A review of nanobody designs against the Prp protease

The starting design was a 112-residue nanobody (VHH) directed at the ribosomal processing cysteine protease Prp from Sediminispirochaeta. All structures and binding outcomes described here come from computation, not experiment. Residues are numbered sequentially along each chain, not by an antibody scheme.

Target sequence: MVTVVVSLDEAGIVREMTAEGHALGFAKGENPVCAAVTVLVRTYLRWIEIGGIESVEGEAPKSGVLYASVGKPCRERESLFQGASQFLLTGLSDLHETFPRQCSLRVKRFKE

Starting nanobody: EVQLVESGGGLVQAGGSLRLSCVASGISISSNYMAWYRQPPGNERDWVATIFRKLTDEADSVKGRFTVSRDNAKNTLYLQMNSLEPEDTATYYCWDGNNKIWGQGTLVTVSS

Computed backbone of the complex, before any changes:
Amino acid sequence: MVTVVVSLDEAGIVREMTAEGHALGFAKGENPVCAAVTVLVRTYLRWIEIGGIESVEGEAPKSGVLYASVGKPCRERESLFQGASQFLLTGLSDLHETFPRQCSLRVKRFKE
Amino acid sequence: EVQLVESGGGLVQAGGSLRLSCVASGISISSNYMAWYRQPPGNERDWVATIFRKLTDEADSVKGRFTVSRDNAKNTLYLQMNSLEPEDTATYYCWDGNNKIWGQGTLVTVSS
Repeated sequence: MVTVVVSLDEAGIVREMTAEGHALGFAKGENPVCAAVTVLVRTYLRWIEIGGIESVEGEAPKSGVLYASVGKPCRERESLFQGASQFLLTGLSDLHETFPRQCSLRVKRFKE
Repeated sequence: EVQLVESGGGLVQAGGSLRLSCVASGISISSNYMAWYRQPPGNERDWVATIFRKLTDEADSVKGRFTVSRDNAKNTLYLQMNSLEPEDTATYYCWDGNNKIWGQGTLVTVSS
């Protein structure tokens, strides 16, 4: 079971994420849902870094747990981050709906 | 033209219930990040509840008493408010986080 928790601010921008259970041991090739979650999350974080994002503050993934926090984007990039956040959540929500026993997804309000 | 229109507010005795509706027109809200906020008299607007697809979160002060839901066929967001207290007296607003649109608000008054 991969458990994903996403915290959103008032604009619907992802400010915090955790994913657990997909980074342990050798099982990634045996669990395609875990692989899909990993690709979505890591691609999103890499996209943020490549985009020259001024307000990103992140923590490198740890063994057995992925954790990231994303700083508030500047006003000029807010709409871009809203779109990216909705894109990521759409993918994660589809995985949760298609594979509910293998992917648990929770959405929470980000508290400053 | 895009609009959010709240209804269902009114005067209710403490311990009572109300169901607020927010009807969206000009857009589909079925996949949007939607929220309820409230503004008590003389105070700032406070977050009440959030819904994204089937995922919900509620403020601690209303958790267990208020339930946010959505009817996609009617393009309508709901807030079921149970066990109302005088402290719940406020103007309640519907928020579409994707389009950054507020409704006009509906007044809820809870009497002792």

The nanobody's CDR2 lay across a helix and a strand of the target. On the helix, its F52 rested against L89, while its R53 hydrogen-bonded to S93 and formed salt bridges with D94 and E97. Along the strand, its L55 met L105 and V107, and its D57 met K108 and R109.

Binder Y33 in CDR1 and W95 in CDR3 held the target's loop from D9 to G12. Also in CDR3, N98 hydrogen-bonded to target Q86 and K100 paired with target E78. From the framework, W47 lay against target R109 and D60 paired with target K111. Each candidate made one edit to the current lead, initially this design, and was compared with it.

Candidate 1. The edit was D to Y at position 57 in CDR2, where the aspartate lay against target K108 and hydrogen-bonded to the backbone of R109. The modelled interface deteriorated sharply, and the nanobody could not be placed reliably. A small acidic group probably suited this basic stretch better than a bulky ring.

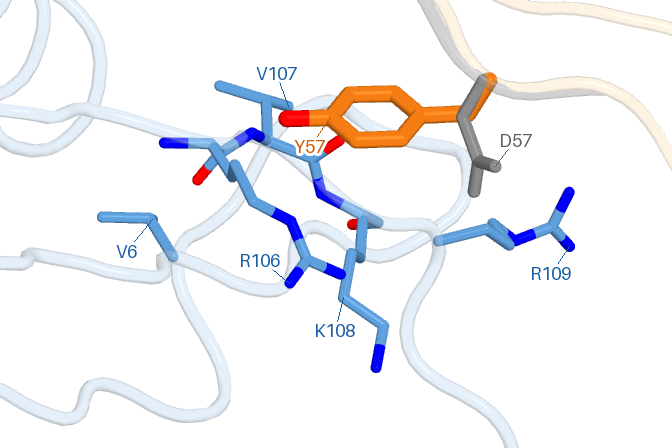
D to Y at position 57, overlaid on the earlier pose near target V107, K108 and R109, with the old side chain gray, the new one orange and target residues blue. Each close-up shows one of several predicted models, with close polar atoms joined by dashes; the text follows the consensus of the predictions, so the two can differ.

Candidate 2. N to R at position 98 replaced the CDR3 amide that hydrogen-bonded to target Q86. The modelled interface deteriorated. No dependable pose emerged, and arginine may have been too long for that close polar contact.

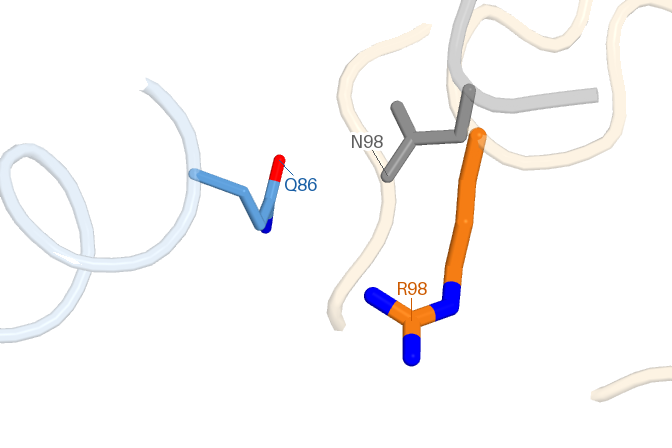
N to R at position 98, beside target Q86.

Candidate 3. Y to N at position 33 exchanged the CDR1 ring that touched target L8 and G12 and hydrogen-bonded to the backbone of D9. The result was a poorer modelled interface, with the binding geometry uncertain. Asparagine presumably lacked the reach and surface to cover the loop.

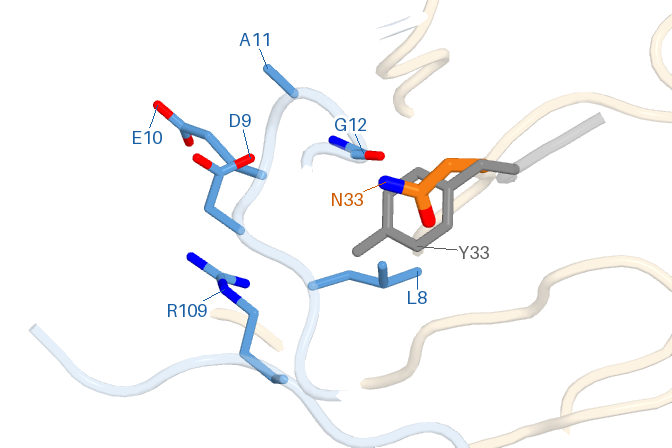
Y to N at position 33, by target L8, D9 and G12.

Candidate 4. L to R at position 55 altered the CDR2 side chain nestled against target L105 and V107. The modelled interface deteriorated severely. Its arrangement was unresolved, but placing a charge on this hydrophobic patch was a likely cost.

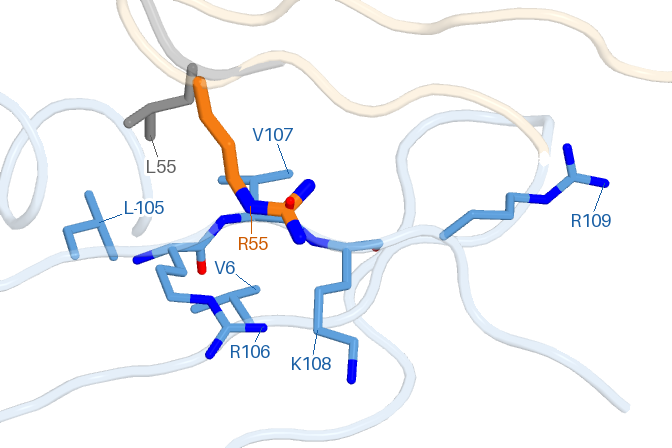
L to R at position 55, overlaid on the earlier pose near target L105 and V107.

Candidate 5. The edit was S to Q at position 31, a CDR1 site that only grazed target Q86. The modelled interface improved, and this became the current lead. Glutamine also just brushed Q86, while binder R53 traded its packing against target S93 for contact with T90. These small shifts did not clearly explain the gain.

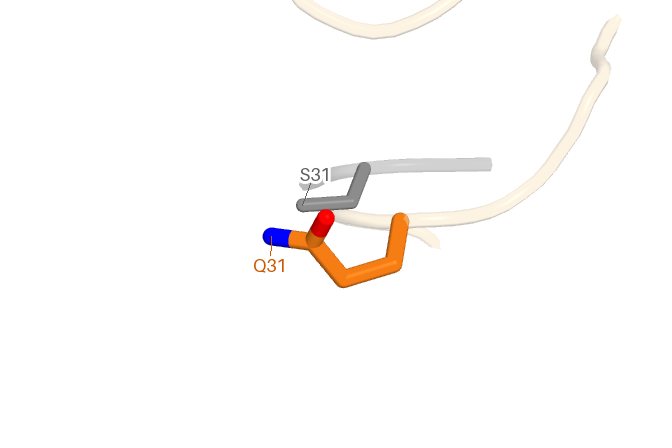
S to Q at position 31, with no target residue near enough to draw.

Candidate 6. T to L at position 56 changed a CDR2 residue in faint contact with target V107. A large deterioration of the modelled interface followed, with no trustworthy pose. So light a contact could hardly account for this; threonine may instead have supported the shape of CDR2.

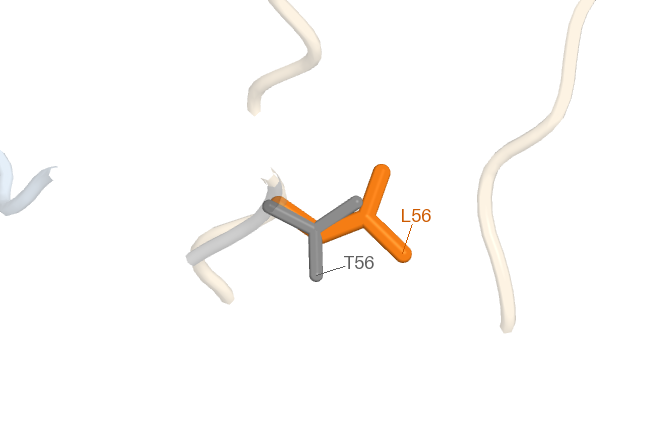
T to L at position 56, with no target residue within drawing range.

Candidate 7. K to A at position 54 shortened a CDR2 side chain that skimmed target E97. The modelled interface deteriorated. Alanine made no lasting contact, although the backbone of binder Q31 gained a hydrogen bond to target Q86. Lysine may have offered a loose attraction to the acidic end of the helix.

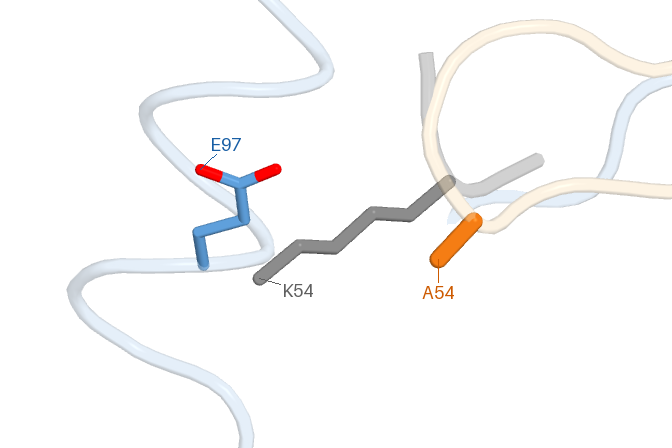
K to A at position 54, near target E97.

Candidate 8. N to D at position 98 put an acid in place of the amide bonded to target Q86. The modelled interface deteriorated greatly, leaving the pose in doubt. Aspartate matches asparagine in size, but its side chain cannot donate a hydrogen bond. Together with the arginine result, this suggested a preference for a neutral amide.

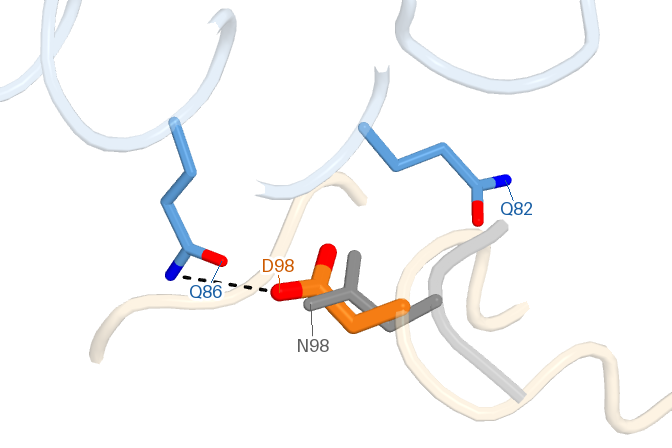
N to D at position 98, near target Q82 and Q86.

Candidate 9. F to W at position 52 enlarged the CDR2 ring, which in the current lead touched target Q86 and L89. The modelled interface improved, and the edit was carried forward alongside Q31. Tryptophan lay against L89 and S93, its broader ring probably covering the helix face more fully.

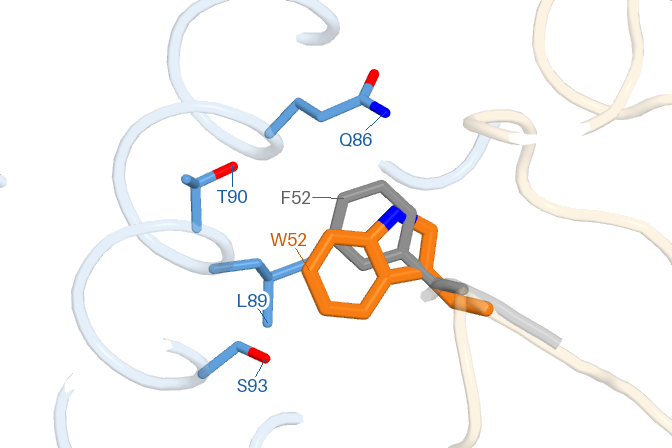
F to W at position 52, by target Q86, L89, T90 and S93.

Candidate 10. T to K at position 56 revisited the threonine at the fringe of target V107. The modelled interface deteriorated, though lysine kept the same glancing contact. The contacts offered no explanation, but with both leucine and lysine faring worse, a structural role for threonine remained plausible.

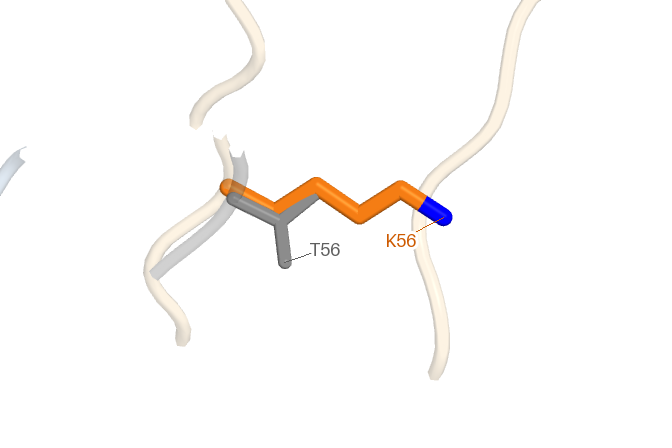
T to K at position 56, with no target residue close enough to show.

Candidate 11. G to R at position 97 added a side chain in CDR3, where the glycine backbone hydrogen-bonded to target Q82. The modelled interface deteriorated markedly, and no credible placement was found. Arginine may have crowded the neighboring target loop.

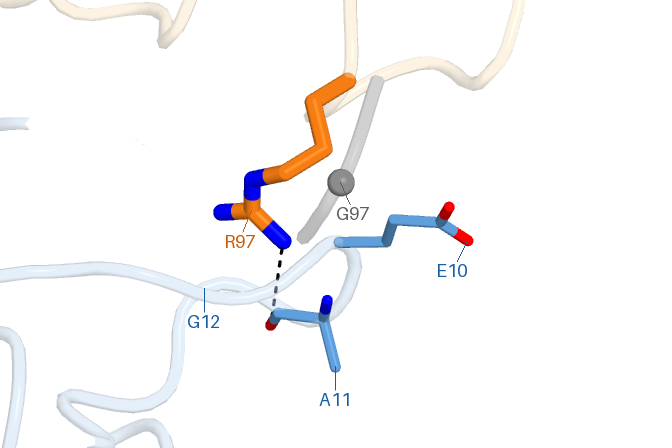
G to R at position 97, near target E10, A11 and G12.

Candidate 12. G to F at position 97 put an uncharged ring at the same backbone contact with target Q82. Here too the modelled interface deteriorated heavily, without a settled pose. That pointed to bulk, more than charge, as the likely problem.

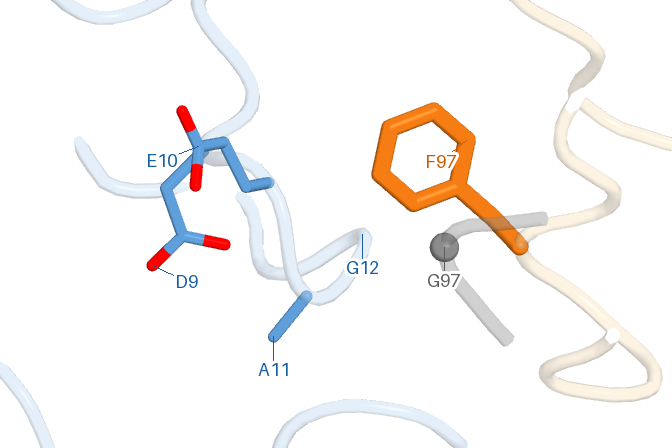
G to F at position 97, beside the target loop from D9 to G12.

Candidate 13. G to P at position 97 constrained the backbone that bonded to target Q82. The modelled interface held about level, and glycine was retained. Proline kept that bond and touched target A11, and binder D60 regained its salt bridge with target K111. However, binder Y33 lost contact with target E10, and binder R53 lost T90 and its salt bridge with D94. A compact residue apparently fitted, with gains and losses cancelling.

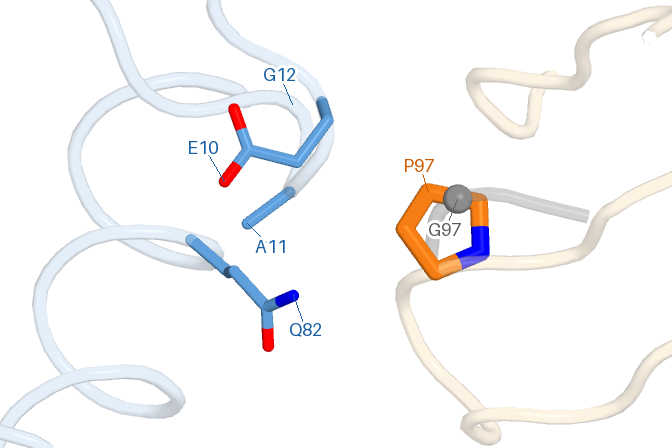
G to P at position 97, with target E10, A11, G12 and Q82.

Candidate 14. W to S at position 52 substituted a small polar group for the ring lying on target L89 and S93. The modelled interface deteriorated steeply. Serine scarcely reached target L8 and L89, and binder R53 lost its hydrogen bond to S93, though binder Y33 picked up target A11. The ring probably both filled space and steadied its neighbor.

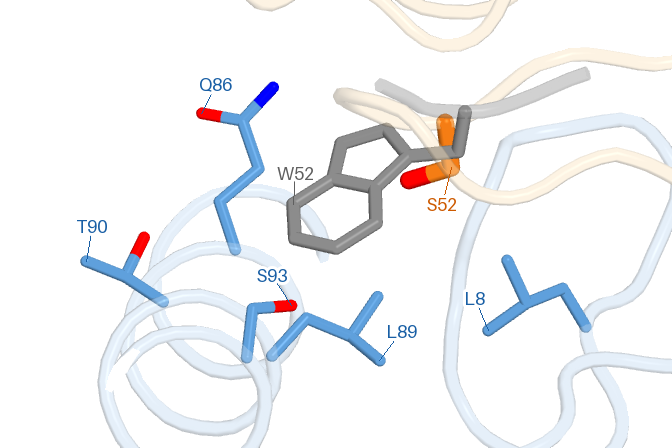
W to S at position 52, near target L8, L89 and S93.

Candidate 15. G to Y at position 97 placed a polar aromatic at the backbone link to target Q82. The modelled interface deteriorated drastically, with no reliable docking. Like arginine and phenylalanine, tyrosine seemed too large.

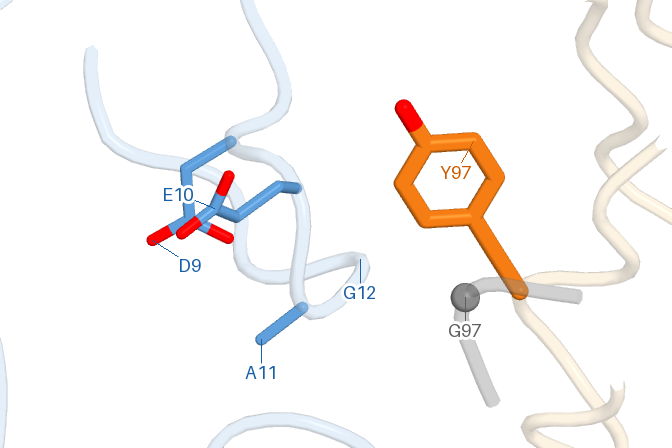
G to Y at position 97, beside target D9, E10, A11 and G12.

Candidate 16. L to Y at position 55 exchanged the leucine resting on target L105 and V107. The modelled interface improved, making this the current lead. Tyrosine kept both contacts and also reached S93 and H96, lying against and hydrogen-bonding to each. Its ring apparently satisfied the hydrophobic strand while its hydroxyl engaged the polar helix.

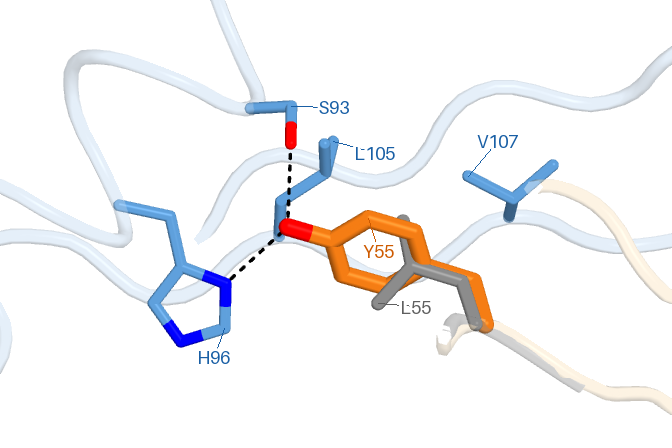
L to Y at position 55, among target S93, H96, L105 and V107.

Candidate 17. G to A at position 97 added a methyl group beside the backbone bond to target Q82. The modelled interface was essentially unchanged, so glycine stayed. Alanine preserved the bond and touched target A11, while binder Y33 lost contact with target E10. As with proline, there seemed to be room for a small side chain but no net benefit.

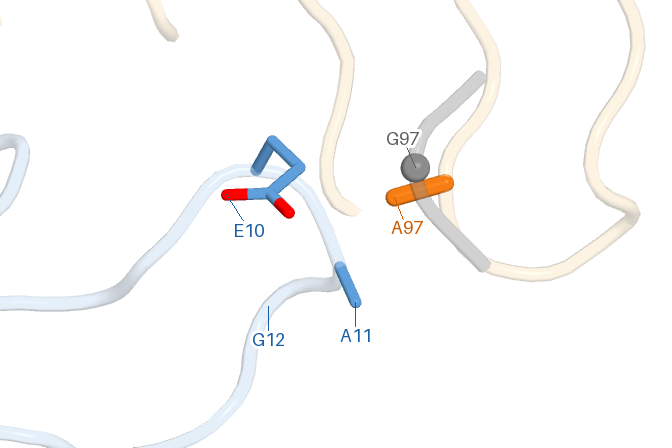
G to A at position 97, near target E10, A11 and G12.

Candidate 18. Y to R at position 55 replaced the residue spanning target S93, H96, L105 and V107. The modelled interface deteriorated by a wide margin. Arginine still touched L105 and V107 and hydrogen-bonded to the L105 backbone, and binder W52 gained contact with V107. Yet this position's links to S93 and H96 were gone. Since arginine also fared badly against leucine, its charge probably added to the cost.

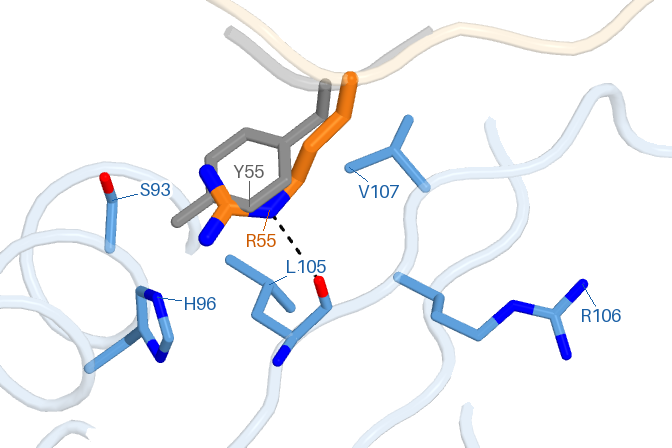
Y to R at position 55, with target S93, H96, L105 and V107.

Candidate 19. S to T at position 28 changed a CDR1 residue with no persistent target contact. The modelled interface stayed much the same, and the edit was not kept. Threonine made no stable contact either, consistent with a site outside the interface.

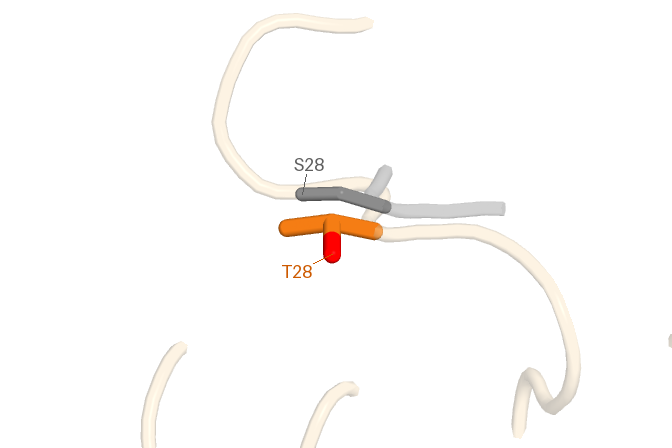
S to T at position 28, with no target residue near enough to appear.

The best design was candidate 16, combining S to Q at position 31, F to W at position 52 and L to Y at position 55. Its modelled interface was far better than the starting one and was predicted with confidence.

Final nanobody: EVQLVESGGGLVQAGGSLRLSCVASGISISQNYMAWYRQPPGNERDWVATIWRKYTDEADSVKGRFTVSRDNAKNTLYLQMNSLEPEDTATYYCWDGNNKIWGQGTLVTVSS

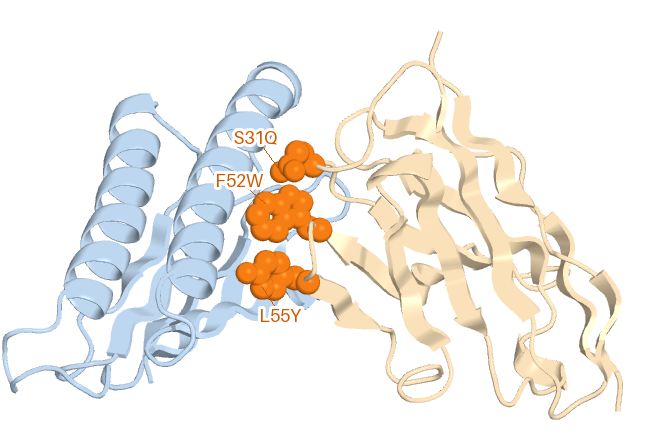
The whole final complex, with the target pale blue, the binder pale orange and the side chains that differ from the start as orange spheres.

For this target, the predictions favored large aromatics in CDR2: tryptophan at binder position 52 against target L89 and S93, and tyrosine at 55 linking L105 and V107 to S93 and H96. They also favored keeping binder Y33 on the loop following target L8, D57 beside target K108 and R109, and N98 near target Q82 and Q86. At the margins, they preferred Q31, K54 and T56 on the binder, for less certain reasons. Binder R53, W47, W95 and K100 held contacts at both start and finish but were never edited, so their best chemistry remained open.

The predictions argued against shrinking the rings at 33 or 52, or putting arginine at 55, tyrosine at 57, a longer side chain at 56 or a charge at 98. Position 97 needed to stay compact, as glycine, alanine or proline, which kept its backbone bond to target Q82 in the models.